The target is an IprA winged helix-turn-helix domain-containing protein from Gammaproteobacteria.

Target sequence: MSIPAASLSTDQALPSFYYGRQTKPLFAVESLLSAFLPASSPFALPRSTYYRFPPTQAESGLILLEEGIASLCHAENNMVISTIFAPSLLGLIDGYGVFNGIPEKHHCSLFAETDLRGRWIGHQAAVEILNAQNLWQEMAHVLAQRLMVLSMRSQEMVGVDSYPMVRTLLTELADYPEEYRRQINALSFIQRRTNLSRSRVMSILAELRKGGYITVHRGVLEKITRTLPAHF

Starting nanobody binder, numbered sequentially: QVQLQESGGGLVQAGGSLRLSCAASGFSVSNNVMGWYRQAPGKEREFVAWITRRGKLLYADSVKGRFTISRDNAKNTVYLQMNSLKPEDTAVYYCARLDFTEHTIRIYWGQGTQVTVSS

Predicted structure:
Amino acid sequence: MSIPAASLSTDQALPSFYYGRQTKPLFAVESLLSAFLPASSPFALPRSTYYRFPPTQAESGLILLEEGIASLCHAENNMVISTIFAPSLLGLIDGYGVFNGIPEKHHCSLFAETDLRGRWIGHQAAVEILNAQNLWQEMAHVLAQRLMVLSMRSQEMVGVDSYPMVRTLLTELADYPEEYRRQINALSFIQRRTNLSRSRVMSILAELRKGGYITVHRGVLEKITRTLPAHF
Amino acid sequence: QVQLQESGGGLVQAGGSLRLSCAASGFSVSNNVMGWYRQAPGKEREFVAWITRRGKLLYADSVKGRFTISRDNAKNTVYLQMNSLKPEDTAVYYCARLDFTEHTIRIYWGQGTQVTVSS
């Protein structure tokens, strides 16, 4: 019995987006970040760039995301797997493989949806702190919540090739905090989350602008000004 | 205006005790991760202790068992009880506020208070 896909005929963002933000285990994240920050060094990534997690145990680490929005992507096709808002931890999946000596079969990359500010801590140092400060329960809460969001996201992939998905993604983007939304190119955002061609997405956005449904300035979605049409 | 004001520093002999206070204004200590860092001359600022919003206590290895962080919500004040002091504990001690907002993390510092441990 599969979980039904998100309603693609409504003006709502995908369930994984709402669930991910609403259920973030903030006190677990707070404890983990507080514990790791003293042993960390500065990290930053400019918007619209990709970061590849290091493949060796000696170089592997976690990103302590202090500001910004990041997306975890398949390295092969850059399709967005999940989107993560600060404050948070990044690099958890890559760490498991590297720390346990599992040959990497699927590299993930990190895409900066906005300018990212944060810190970096090596995986060995992070494990030592988790043990010393008794923080594995908190880590388990973060991992479990991430798994639940990814499970919901996998169900949502069923509808990625249609206009209702574009409508849903515009609704999601409109719900982002203003300071972040203005850093995000709407065309790129949609392309990385669907199998639609660039020209198809451009055509849809052009028609929505022409019809007065959205305002876009220099590629940034400013607002949704009228209820988006049910059909394209 | 957000402010952090440390007090209680001074000169103490090795083996002695000292209690630092950090009075906060413009925000509630109970709604923030609060803590202490220290900086010895010529060294980088280093972590001493945090107390999280739900009361989890986190300590640097070098002070575990000797230092205790606590807070008094009624006085909006955070404390660092320092026992069994050693000369290597000599430093300027800074109150720290780690502010978690929905979209970002910020750290704020007090002015610092000098602790000197004589041998």

All structures and binding effects described here are predicted by computation, not measured in a laboratory.

## Candidate 1

Is the binder variant with Lys56Thr and Ile105Trp a gain, a loss or neutral for binding?

Result: A large predicted loss. The starting design remains the template, the best design so far, on which each candidate is built. In it, Lys56 in CDR2 hydrogen-bonds to the target's Gln133 backbone, and Ile105 in CDR3 lies against target Glu66 and Pro87. The variant cannot be placed reliably on the target. Tryptophan may be too bulky, but either substitution could be responsible.

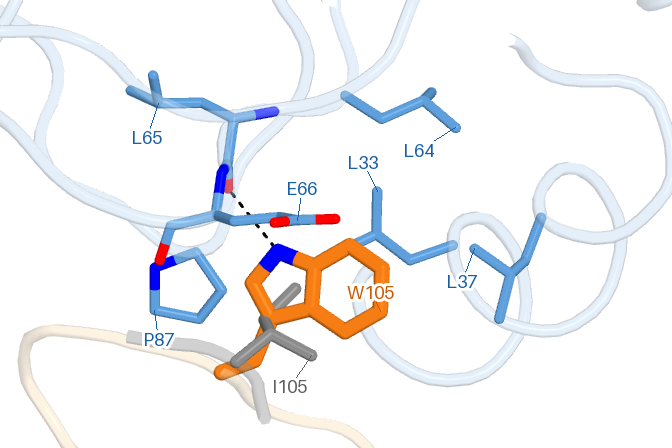
Ile105Trp, with the old side chain gray, the new one orange, and target residues including Leu33, Glu66 and Pro87 blue. Here and below, any dashes link polar atoms that lie close in one sampled model; the discussion ignores those that don't recur across predictions.

## Candidate 2

What verdict would you give Val33Thr for binding the target?

Result: Unfavourable; predicted binding falls sharply, and the template stays. Val33 in CDR1 only grazes target Glu30 and Ser34, yet the variant has no dependable bound structure. Threonine's hydroxyl may be costly to bury, though such light contacts do not explain so large an effect.

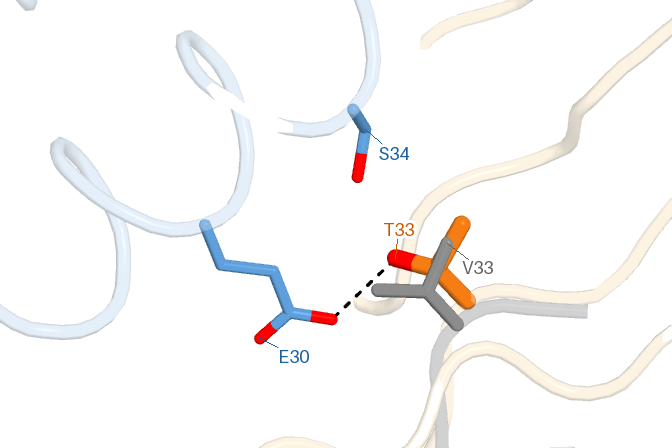
Val33Thr beside target Glu30 and Ser34.

## Candidate 3

Leu57Tyr: keep or toss, binding-wise?

Result: Toss; modelled binding is much worse. Leu57 in CDR2 makes only glancing contact with target Gln133. With the larger tyrosine, the binder's placement becomes uncertain, for reasons the contacts do not reveal.

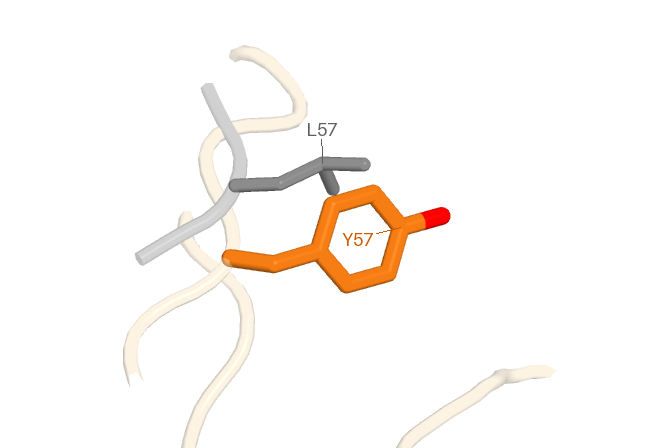
Leu57Tyr, with no target residue near enough to be drawn.

## Candidate 4

Does Glu102Leu cost us anything in binding?

Result: Yes, predicted binding drops, so Glu102 stays. This CDR3 glutamate brushes target Ala86 and Pro87, and leucine adds only a faint contact with target Arg21. Giving up a negative charge near that arginine, with no firm packing in return, may account for the loss.

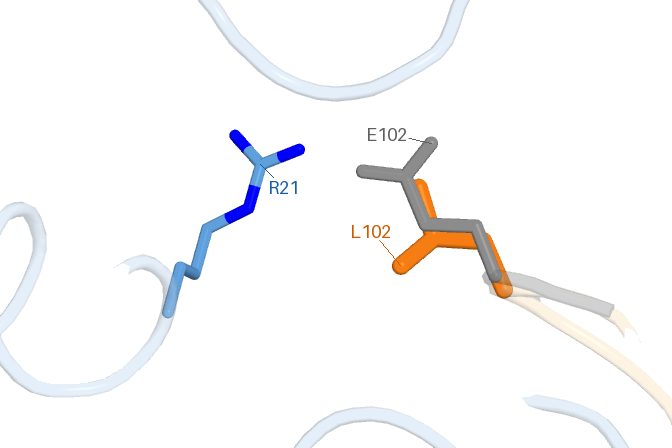
Glu102Leu near target Arg21.

## Candidate 5

Would you label Phe100Leu a gain, a loss or neutral?

Result: A predicted loss, and the template is unchanged. Phe100 in CDR3 rests against target Glu30, Leu33 and Pro87, whereas leucine holds only Glu30. Elsewhere, binder Arg53 and His103 gain backbone hydrogen bonds, while Thr104 and Ile105 give up contacts. The phenyl ring probably spans the gap between target helix and loop better than leucine can.

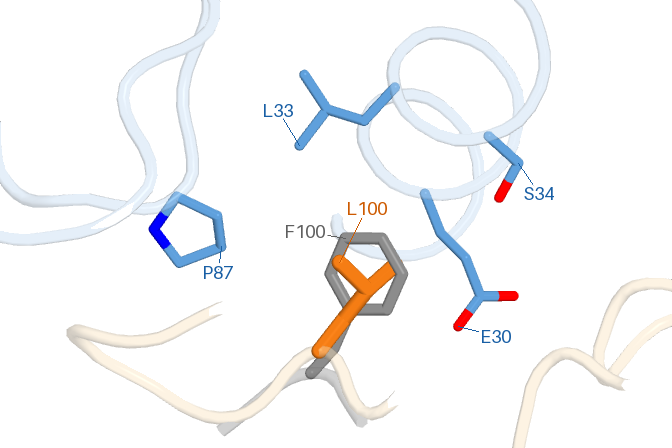
Phe100Leu among target Glu30, Leu33, Ser34 and Pro87.

## Candidate 6

What is your verdict on Arg54Tyr with Lys56Asp?

Result: Unfavourable; computed binding goes far down, and neither is kept. In the template's CDR2, Arg54 leans on target Phe27, and Lys56 reaches target Gln133 and Leu135. No convincing complex emerges for the variant. A short, negative aspartate may sit poorly near target Glu138, but its effect cannot be separated from the tyrosine's.

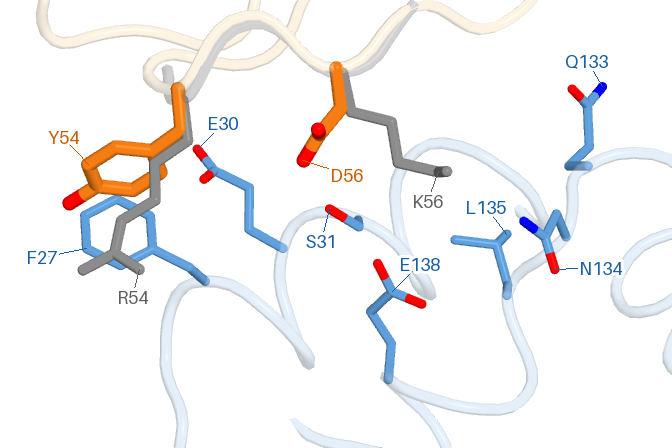
Arg54Tyr and Lys56Asp laid onto the template's pose, near target Phe27, Gln133, Leu135 and Glu138.

## Candidate 7

His103Tyr with Ile105Leu: keep or toss?

Result: Keep; predicted binding improves greatly, and this becomes the template. In CDR3, Tyr103 retains histidine's contacts with target Pro177 and Tyr180 and adds Phe85. Leu105 trades packing against target Pro87 for Leu33, preserving its backbone hydrogen bonds to target Glu66 and Arg117. Better coverage of nonpolar surface plausibly outweighs the loss of binder Lys56's bond to target Gln133, although neither substitution can be credited alone.

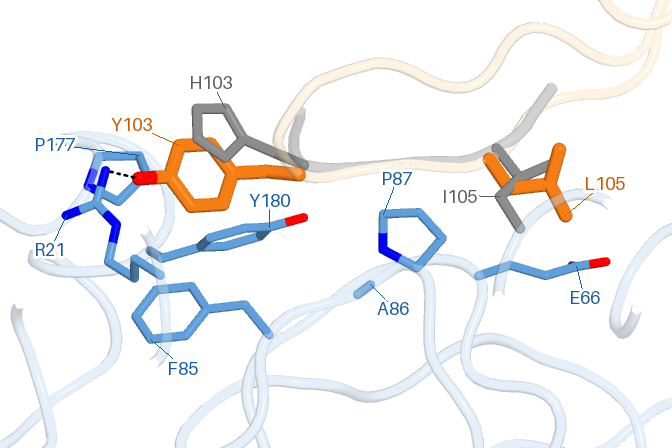
His103Tyr and Ile105Leu with target Glu66, Phe85, Pro87, Pro177 and Tyr180.

## Candidate 8

Do Arg54Gly and Tyr103Asp cost us any binding?

Result: Yes, a great deal is predicted to be lost, and both are dropped. Glycine has no side chain to replace Arg54 against target Phe27. Asp103 still holds target Tyr180 and forms a salt bridge with Arg21, but it loses the target's Phe85 and Pro177 and approaches its negative Glu179. The new ion pair apparently cannot offset the combined repulsion and lost packing.

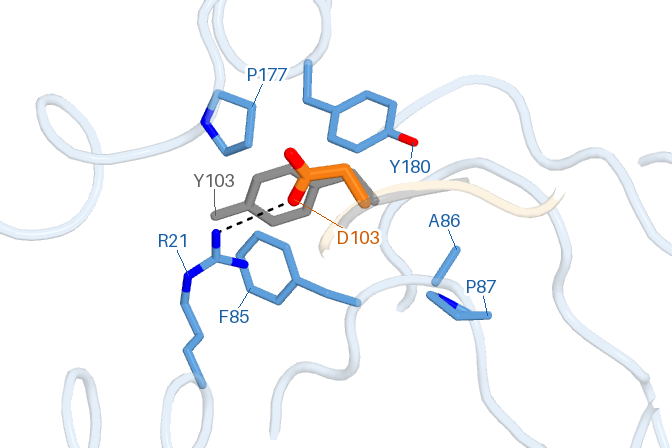
Tyr103Asp among target Arg21, Phe85, Pro177 and Tyr180.

## Candidate 9

Is Phe100Ile with Leu105Ile a gain, a loss or neutral?

Result: A large predicted loss, so the template stands. Ile100 keeps target Glu30 but loses Leu33 and Pro87. Ile105 preserves leucine's contacts, including target Leu33, and adds Pro87. This pattern and the Phe100Leu result point toward the missing ring, though the pair does not isolate it.

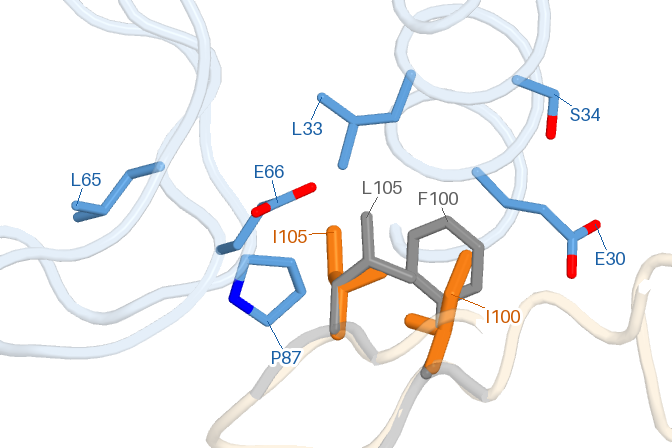
Phe100Ile and Leu105Ile with target Glu30, Leu33, Glu66 and Pro87.

## Candidate 10

How would you judge Arg53Ile for binding?

Result: Unfavourable; modelled binding goes down, and Arg53 stays. This CDR2 arginine lies against target Phe27 and forms a salt bridge with Glu30, while isoleucine merely skims Glu30. Binder Lys56 gains contact with target Gln133, but binder Tyr59 and Lys64 lose hydrogen bonds. The site seems to reward both reach and positive charge.

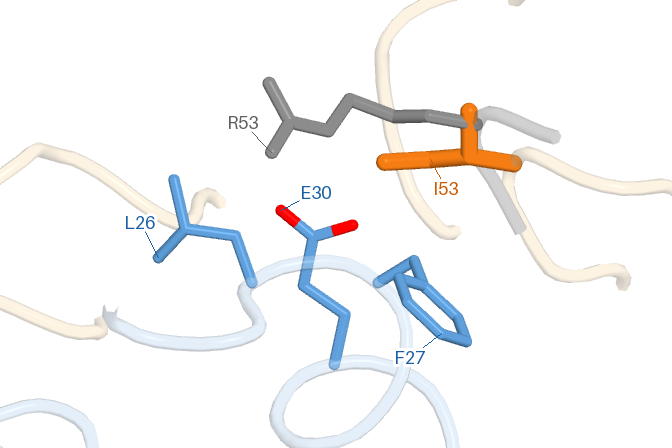
Arg53Ile beside target Leu26, Phe27 and Glu30.

## Candidate 11

Arg53Asn with Arg106Tyr: keep or toss?

Result: Toss; predicted binding worsens greatly. Asn53 hydrogen-bonds to target Glu30 but gives up the salt bridge and the Phe27 contact. In CDR3, Tyr106 replaces a like-charge encounter with target Arg117 by packing, yet forfeits a salt bridge to target Glu67. Binder Lys56, Tyr59 and Lys64 change contacts as in the previous candidate. Losing the ion pairs together may explain the steep fall.

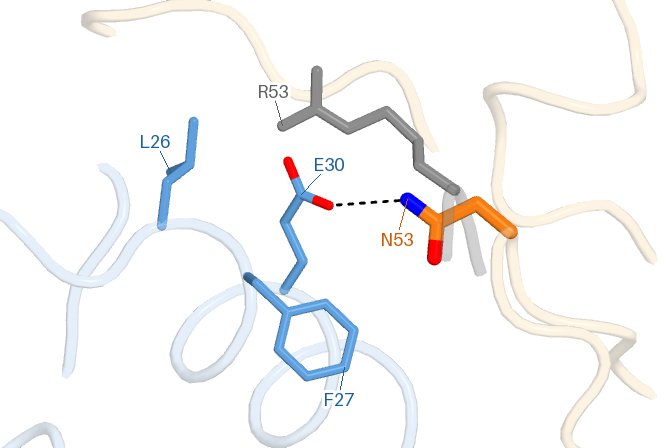
Arg53Asn beside target Leu26, Phe27 and Glu30.

## Candidate 12

Does Phe100His carry a binding cost?

Result: Yes, a large predicted one, and Phe100 is retained. Phenylalanine links target Glu30, Leu33 and Pro87, whereas the histidine variant has no trustworthy placement. Histidine is aromatic but smaller and more polar, so the variants at this position together suggest a need for both size and nonpolar character.

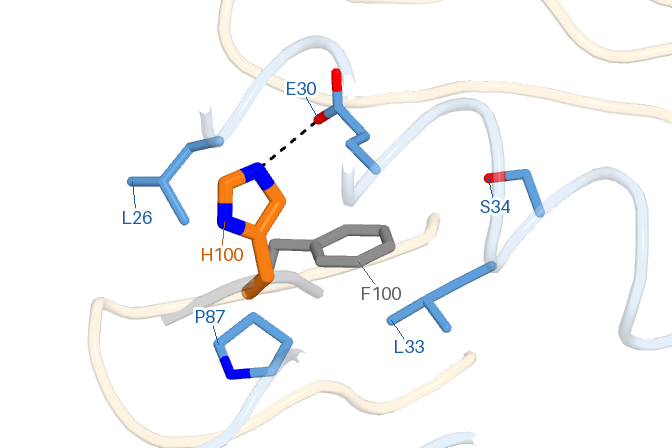
Phe100His among target Glu30, Leu33, Ser34 and Pro87.

## Candidate 13

How would you label Lys56Arg with Thr104Pro: gain, loss or neutral?

Result: A large computed loss, and neither is carried forward. In the template, Lys56 touches target Leu135 and Thr104 touches target Glu67. The variant's bound arrangement is uncertain. Arginine preserves the charge, while proline could distort CDR3 beside the backbone bonds of Leu105, but the cause is unresolved.

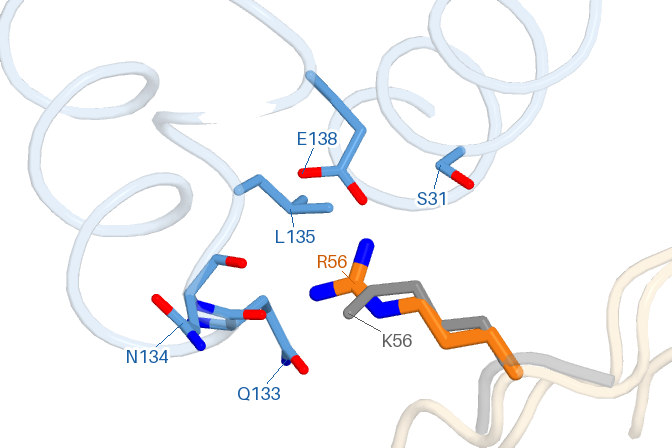
Lys56Arg laid onto the template's pose, near target Gln133, Leu135 and Glu138.

## Candidate 14

What verdict does Thr52Leu earn?

Result: Favourable; predicted binding goes up, making this the template. Thr52 in CDR2 scarcely reaches target Ser31, while leucine settles against both Ser31 and Ser34. The longer side chain probably fills space along that helix. Binder Lys56 also regains its bond to target Gln133, while binder Tyr59 and Lys64 lose their hydrogen bonds to the target.

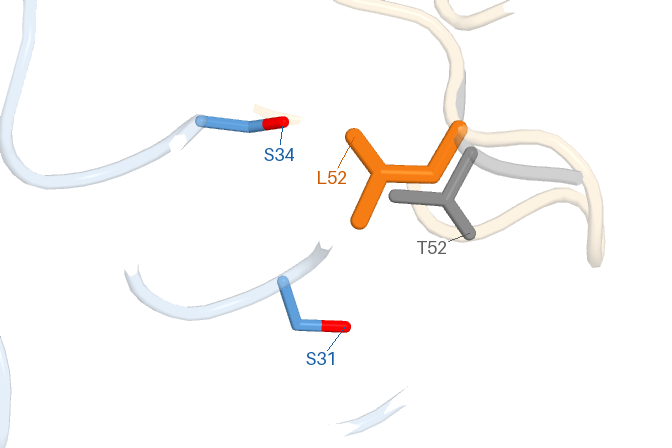
Thr52Leu beside target Ser31 and Ser34.

## Candidate 15

Ile107Gln: keep or toss, binding-wise?

Result: Keep; modelled binding improves, and Gln107 joins the template. Ile107 in CDR3 has no lasting target contact, whereas glutamine hydrogen-bonds to target Glu66. Its amide likely suits this acidic neighbour better than a hydrocarbon does. Other shifts may contribute: binder Tyr37 meets target Pro38, and binder Arg53 and Tyr59 gain backbone hydrogen bonds, although Leu58 leaves target Ser34.

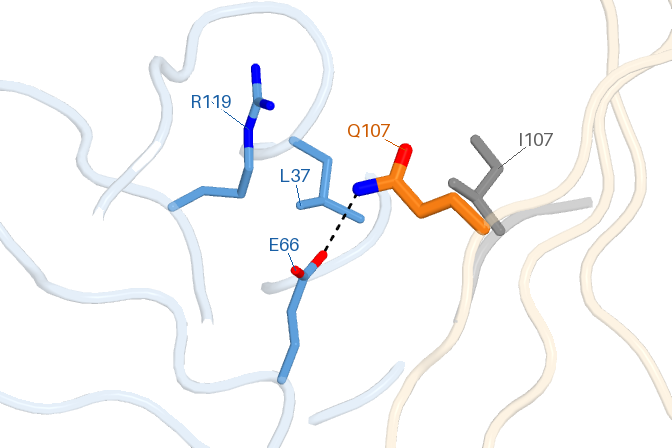
Ile107Gln with target Leu37, Glu66 and Arg119.

## Which design comes out best?

Candidate 15, carrying Thr52Leu, His103Tyr, Ile105Leu and Ile107Gln, is predicted to bind far better than the start, and its interface is modelled with confidence.

Final sequence: QVQLQESGGGLVQAGGSLRLSCAASGFSVSNNVMGWYRQAPGKEREFVAWILRRGKLLYADSVKGRFTISRDNAKNTVYLQMNSLKPEDTAVYYCARLDFTEYTLRQYWGQGTQVTVSS

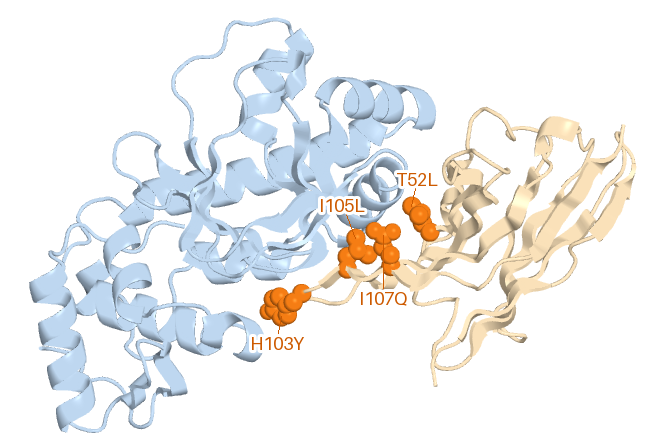
The final complex, with the target pale blue, the binder pale orange and the side chains that differ from the start as orange spheres.

## What does this target want from a binder?

In CDR3, the predictions favour a large nonpolar ring at position 100, spanning target Glu30, Leu33 and Pro87. They favour Tyr103 and Leu105 as a pair, the tyrosine against target Phe85, Pro177 and Tyr180, and the leucine against target Leu33 with its backbone bonded to Glu66 and Arg117. A polar glutamine at binder position 107 adds a hydrogen bond to target Glu66.

In CDR2, they favour leucine at 52 against target Ser31, and a long, positive arginine at 53 for target Phe27 and Glu30. Binder Tyr37, Phe47, Trp50, Leu58, Tyr59 and Leu98 also support the modelled interface, though no candidate varies them.

The predictions argue against smaller or more polar side chains at binder position 100 and against uncharged replacements for Arg53. Changes to Arg54 and Lys56, aspartate at 103, proline at 104, tryptophan at 105 and tyrosine at 106 all fare poorly, but are seen only in pairs. Even lightly engaged positions deserve caution, since Val33Thr, Leu57Tyr and Glu102Leu each weaken predicted binding.